# Shaping a minibinder against an MmcQ/YjbR family protein

The target is an MmcQ/YjbR family DNA-binding protein from Pseudoclavibacter helvolus: MALTPDERRLALTAGRLFGVMATKAGQESPHPLRAVPFEGGVAVFRAVRGGGMILVGDDESVMFRASSYTFDRALEEFSAGERTQVESFGRG

The starting binder has 90 residues: NEIEVVKPPEGPESLSPEKLKEEVEKAETPEELKKVLDDLVDYVANLPVAKIKLSEEQKKMLLDILEKGLGKYVPPKVFKNTKKIIEENQ

A model of the two together, with the target as the first chain:
Amino acid sequence: MALTPDERRLALTAGRLFGVMATKAGQESPHPLRAVPFEGGVAVFRAVRGGGMILVGDDESVMFRASSYTFDRALEEFSAGERTQVESFGRG
Amino acid sequence: NEIEVVKPPEGPESLSPEKLKEEVEKAETPEELKKVLDDLVDYVANLPVAKIKLSEEQKKMLLDILEKGLGKYVPPKVFKNTKKIIEENQ
């Protein structure tokens, strides 16, 4: 359906980070994004096989996990405080 | 706008150099080959942030597949950047 304004803001943060990754790979246009709101933030997935996920907390902190993680498993780690350094998305 | 609210994914999806190689070998149409190359580019784009380390054999698999796409299915900029990410993986 639709995200709340706060959820949309968080999801757009993840979209920008996916965009940084795509730009590093030389891609012009990222695939569409899919969102799953959860208690404490929003998880964002790229609409491709193996596209990975970025969880964004209400505090705007982020965690990337590859698609080999289930959503439940990623959520457990995020809830435990695991985060990804923002620099990791564009580090070359 | 471009963000769709969905249910959580049902389960994990593992993608690997070995699986991509298998899929290239099974691809019978240009559309199928393009799909595998797109998936490869996306997989490689995730490697740094996922902190996935490739073996030399896995790098060779990915580079061999990428070469099949040069010029027709993988734009030169994407080819160059994707190759660099594979080669610099450590």
């Amino acid at each position: 359906m639709a995200l709340t304004p706060d959820e949309r803001r968080l999801a757009l943060t993840a979209g920008r980070l996916f965009g940084v990754m795509a730009t590093k790979a030389g891609q012009e246009s990222p695939h569409p994004l899919r969102a799953v709101p959860f208690e404490g933030g929003v998880a964002v997935f790229r609409a491709v096989r193996g596209g990975g996920m970025i969880l964004v907390g209400d505090d705007e902190s982020v965690m990337f996990r590859a698609s080999s993680y289930t959503f439940d498993r990623a959520l457990e780690e995020f809830s435990a405080g695991e985060r990804t350094q923002v620099e990791s998305f564009g580090r070359g | 706008n471009e963000i769709e609210v969905v249910k959580p994914p049902e389960g994990p999806e593992s993608l690997s150099p070995e699986k991509l190689k298998e899929e290239v070998e099974k691809a019978e149409t240009p559309e199928e080959l393009k799909k595998v190359l797109d998936d490869l580019v996306d997989y490689v784009a995730n490697l740094p942030v996922a902190k996935i380390k490739l073996s030399e054999e896995q790098k060779k698999m990915l580079l061999d597949i990428l070469e099949k796409g040069l010029g027709k299915y993988v734009p030169p900029k994407v080819f160059k950047n994707t190759k660099k990410i594979i080669e610099e993986n450590q």

The binder's long N-terminal loop runs along target residues 33 to 35 and past Phe45 and Phe71. Its second helix meets the target's Arg46, Arg49 and a hydrophobic patch around Met21 and Phe64, while its fourth lies against target residues 24 to 27. All structures and binding effects here are computed, not measured.

## The second helix and the N-terminal loop

What does A45G do? The binder's Ala45 only grazes target Met21 and Ala25. The change is predicted to destabilize the complex. Glycine loses the Ala25 contact, and binder Asp42 loses its salt bridge to target Arg46, perhaps because glycine loosens the helix.

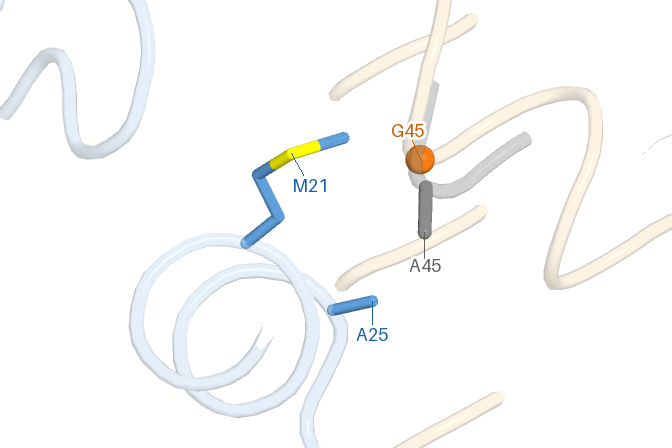
A45G beside target Met21 and Ala25, with the old side chain gray, the new one orange and target residues blue. These views use one predicted model apiece and draw its polar contacts as dashes; the discussion ignores those that don't recur across predictions.

What about K7R with V41I? Binder Lys7 brushes target Val36, and Val41 rests on target Gln27. Together, the changes are predicted to destabilize the complex. Both new residues keep the same partners, so the contacts neither explain the loss nor single out a cause.

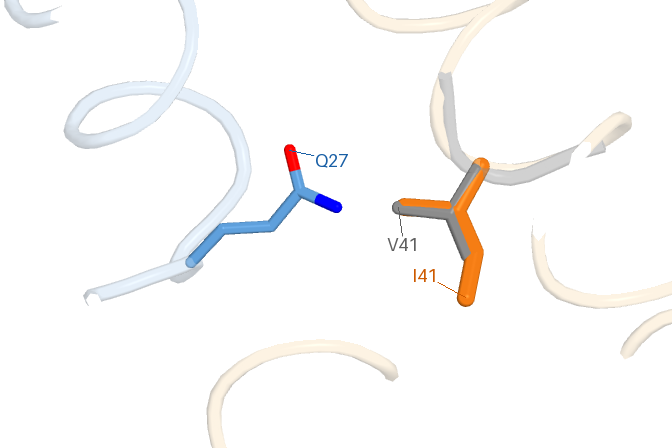
V41I next to target Gln27.

How does P9D fare? Binder Pro9 sits against target Phe45. A large destabilization is predicted, and no reliable binding arrangement emerges. A carboxylate is probably a poor substitute for a nonpolar ring beside an aromatic surface.

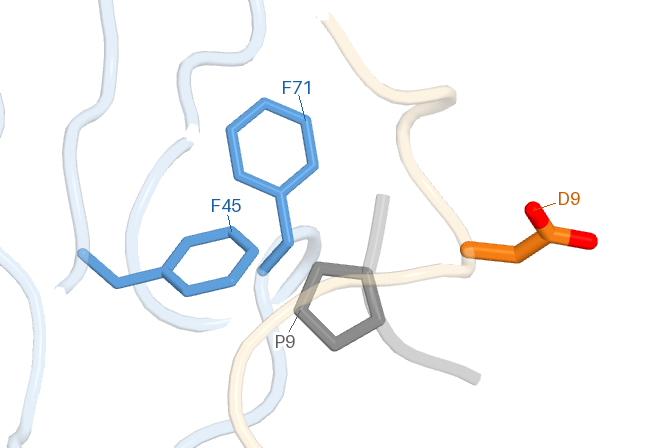
P9D with target Phe45 and Phe71.

And V49P? Binder Val49 nestles among target Met21, Phe64, Ser88 and Phe89. This change is predicted to stabilize the complex and joins the running best. Proline keeps the same partners, so the gain may come from its compact shape or a stiffer backbone at the helix's end.

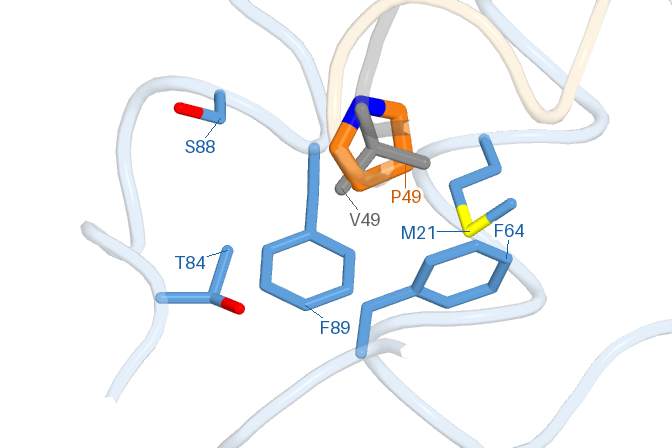
V49P among target Met21, Phe64, Thr84, Ser88 and Phe89.

What happens with A45Y? Binder Ala45 still lies lightly against target Met21 and Ala25. The swap is predicted to destabilize the complex severely, leaving no dependable pose. Taken with the glycine result, this suggests a position that needs helix support but has little spare room.

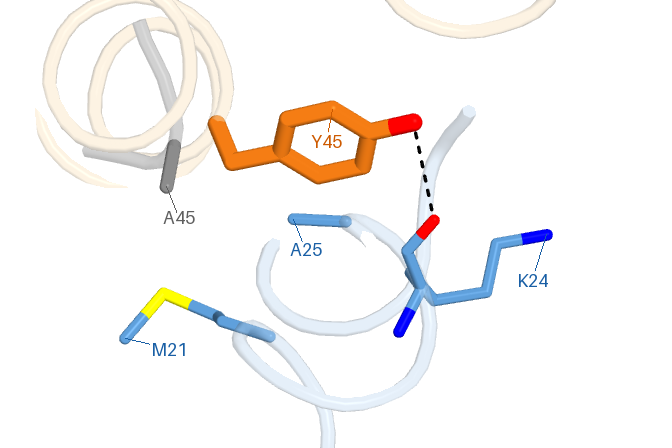
A45Y near target Met21, Lys24 and Ala25.

Where does D42N lead? Binder Asp42 hydrogen-bonds to target Gln27 and forms a salt bridge with target Arg46. The prediction is a more stable complex, and the change is kept. Asn42 hydrogen-bonds to both residues and also touches target Val48. A neutral amide may be easier to bury here than a charge.

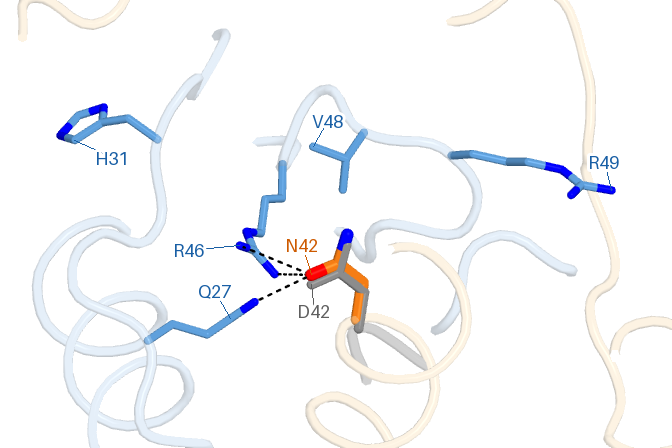
D42N with target Gln27, His31, Arg46, Val48 and Arg49.

## The edges of the interface

Does L15I make a difference? Binder Leu15 leans on target Arg49 and Gly50. Predicted stability is about the same, so leucine stays. Isoleucine keeps both contacts, while nearby binder Glu13 trades some polar interactions for a hydrogen bond to the target's Gly50 backbone. The gains and losses may cancel.

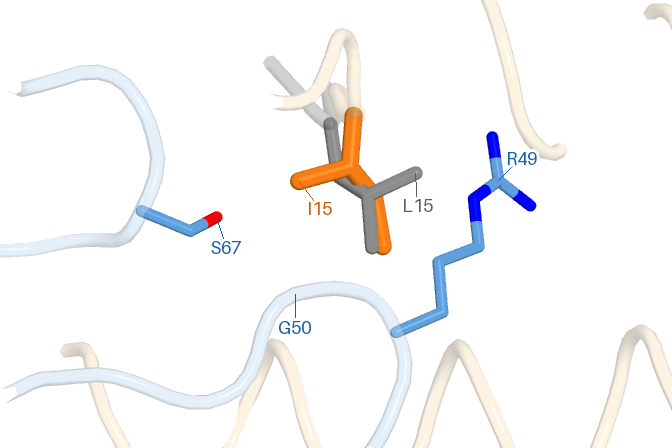
L15I beside target Arg49, Gly50 and Ser67.

What does N1G do at the tip of the chain? Binder Asn1 has only a glancing contact with target His31. The change is predicted to be neutral and is not kept. Glycine has no steady partner, suggesting that this terminal side chain contributes little.

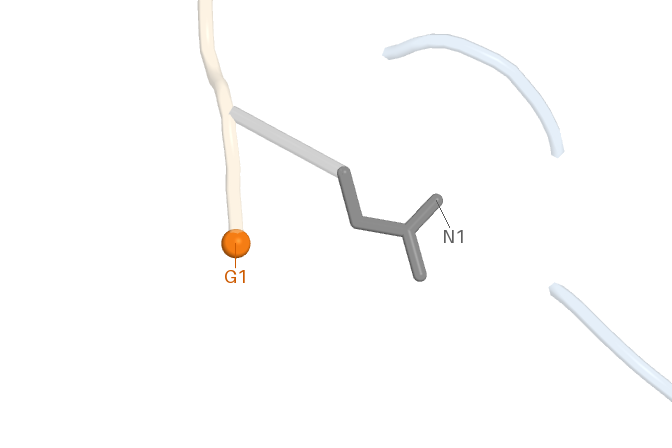
N1G, with the old binder laid onto the new pose and no target residue close enough to draw.

How about P48Y? Binder Pro48 skims target Lys24 and Ser88. Tyrosine is predicted to destabilize the complex sharply, although it reaches target Arg91 and Gly92. Binder Glu13, Lys51 and Asn81 each lose a hydrogen bond to the target, so added bulk or lost backbone rigidity may shift the binder's seating.

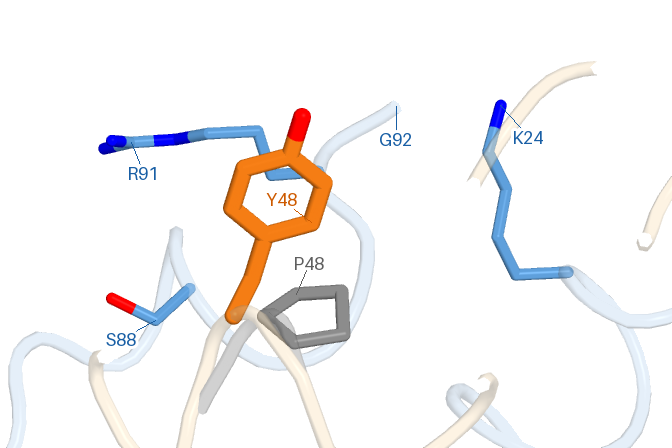
P48Y with target Lys24, Ser88, Arg91 and Gly92.

What follows from K51S? Binder Lys51 hydrogen-bonds to target Ser88. The complex is predicted to be about as stable as before, and the running best stands. Serine makes no lasting contact, so that hydrogen bond seems to be worth little.

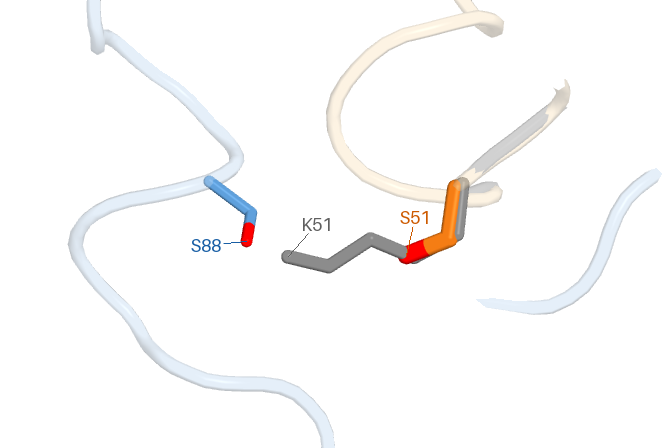
K51S near target Ser88.

## The Phe64 patch and the surrounding contacts

What does P49I bring? Binder Pro49 contacts target Met21, Phe64, Ser88 and Phe89. The result is a strong predicted destabilization, even though isoleucine keeps these partners and adds target Thr84. Since proline also beats valine, the position seems to prefer its ring and constrained backbone to a branched side chain.

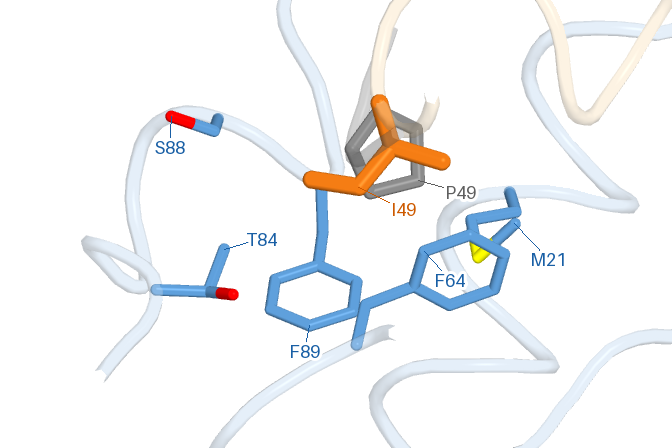
P49I among target Met21, Phe64, Thr84, Ser88 and Phe89.

How do P8K and N46S fare together? Binder Pro8 lies against target Val36 and Phe71, while Asn46 touches target Phe64 and hydrogen-bonds to the Gly50 backbone. The pair is predicted to stabilize the complex, and both are carried forward. Lys8 only brushes Val36, but binder Pro9 now meets Phe71. Ser46 keeps asparagine's contacts and adds a hydrogen bond to the target's Gly51 backbone. Either change could be responsible.

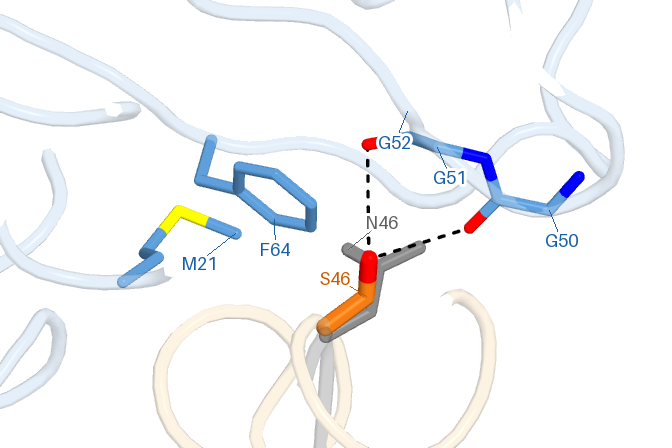
N46S with target Met21, Gly50, Gly51, Gly52 and Phe64.

What about N81D, on the fourth helix? Binder Asn81 rests against target Lys24, Ala25 and Gly26 and hydrogen-bonds to the Lys24 backbone. It is predicted to destabilize the complex heavily. Aspartate keeps Ala25 and Gly26 but loses the hydrogen bond, probably because it cannot donate to a backbone carbonyl as an amide can.

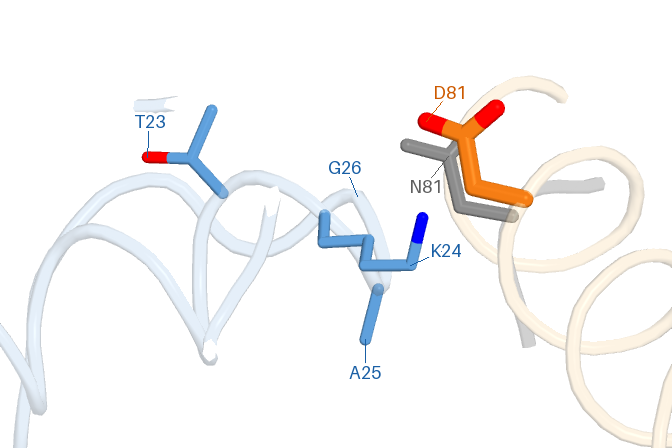
N81D along target Thr23, Lys24, Ala25 and Gly26.

What happens when E10D accompanies P49I? Binder Glu10 forms a salt bridge with target Arg34, and Pro49 occupies the target's Phe64 patch. The predicted complex is far less stable. The shorter Asp10 loses the bridge, and Ile49 again adds target Thr84. P49I fared badly alone, so the cost of E10D is unclear.

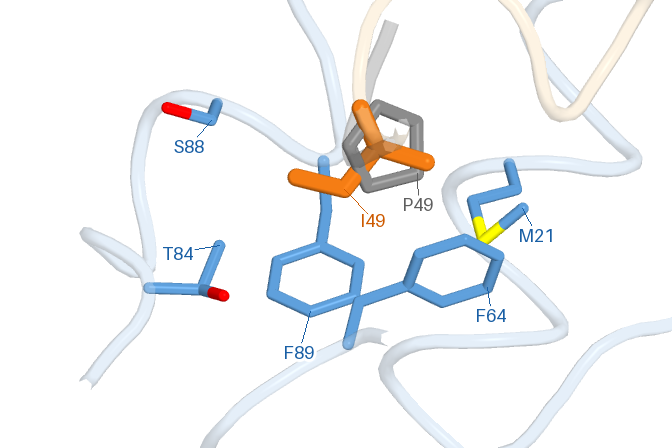
P49I, made with E10D, among target Met21, Phe64, Thr84, Ser88 and Phe89.

And P49I with K77A? Binder Pro49 sits in the same patch, and Lys77 touches target Gly26. This pair is predicted to destabilize the complex greatly, and the binder finds no trustworthy placement. Isoleucine is again a likely contributor, while the effect of K77A cannot be separated.

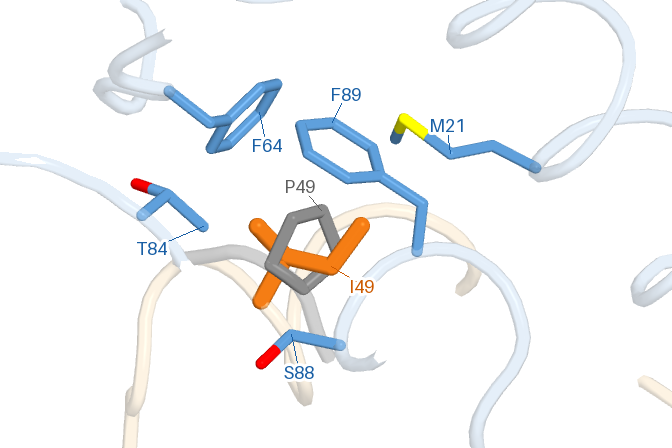
P49I, made with K77A, near target Met21, Phe64, Thr84, Ser88 and Phe89.

What do P9L and N42Y do together? Binder Pro9 contacts target Phe45 and Phe71, while Asn42 hydrogen-bonds to target Gln27 and touches Val48. Predicted stability falls steeply. Leu9 trades Phe45 for target Val36. Tyr42 leaves Gln27 for target Ala25, Arg46, Gly50 and Gly51, and the binder's loop loses contacts with target Ser67, Ser68 and Thr70. Either larger side chain may be pushing the loop out of place.

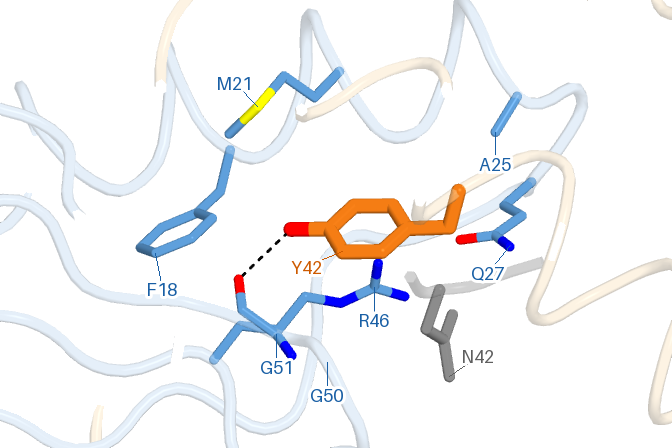
N42Y with target Phe18, Met21, Ala25, Gln27, Arg46, Gly50 and Gly51.

## What this target wants

The best design carries P8K, D42N, N46S and V49P, and is predicted to form a far more stable complex than the start: NEIEVVKKPEGPESLSPEKLKEEVEKAETPEELKKVLDDLVNYVASLPPAKIKLSEEQKKMLLDILEKGLGKYVPPKVFKNTKKIIEENQ

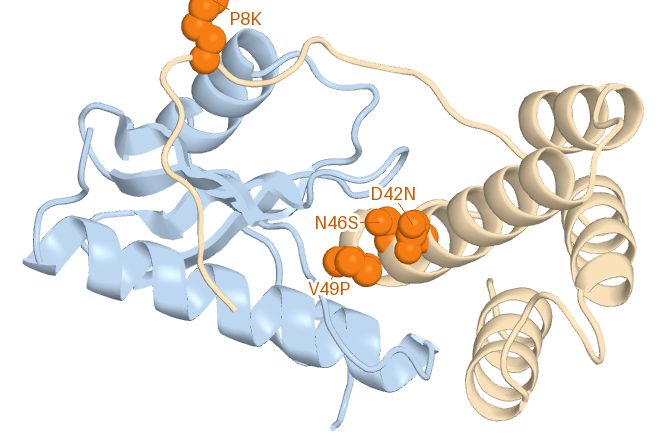
The final complex, with the target pale blue, the binder pale orange and side chains that differ from the start as orange spheres.

The predictions favor compact side chains along the binder's second helix: proline at 49 against target Met21, Phe64 and Phe89, proline at 48, and alanine at 45. They favor neutral amides at binder positions 42 and 81, facing target Gln27 and the Lys24 backbone. Ser46 bonds to the target's Gly50 and Gly51 backbone, though it was only tried together with Lys8.

In the binder's loop, proline is favored at 9, against target Phe45 and Phe71. The modelled interface also retains backbone pairing from binder Glu4 and Val6, and salt bridges from the binder's acidic residues to target Arg34 and Arg49, though these are largely untested. Binder positions 1, 15 and 51 tolerate the changes tried.

The predictions argue against aspartate at binder positions 9 and 81, glycine at 45, tyrosine at 45 and 48, and isoleucine at 49. Reaching more target residues does not by itself improve predicted binding.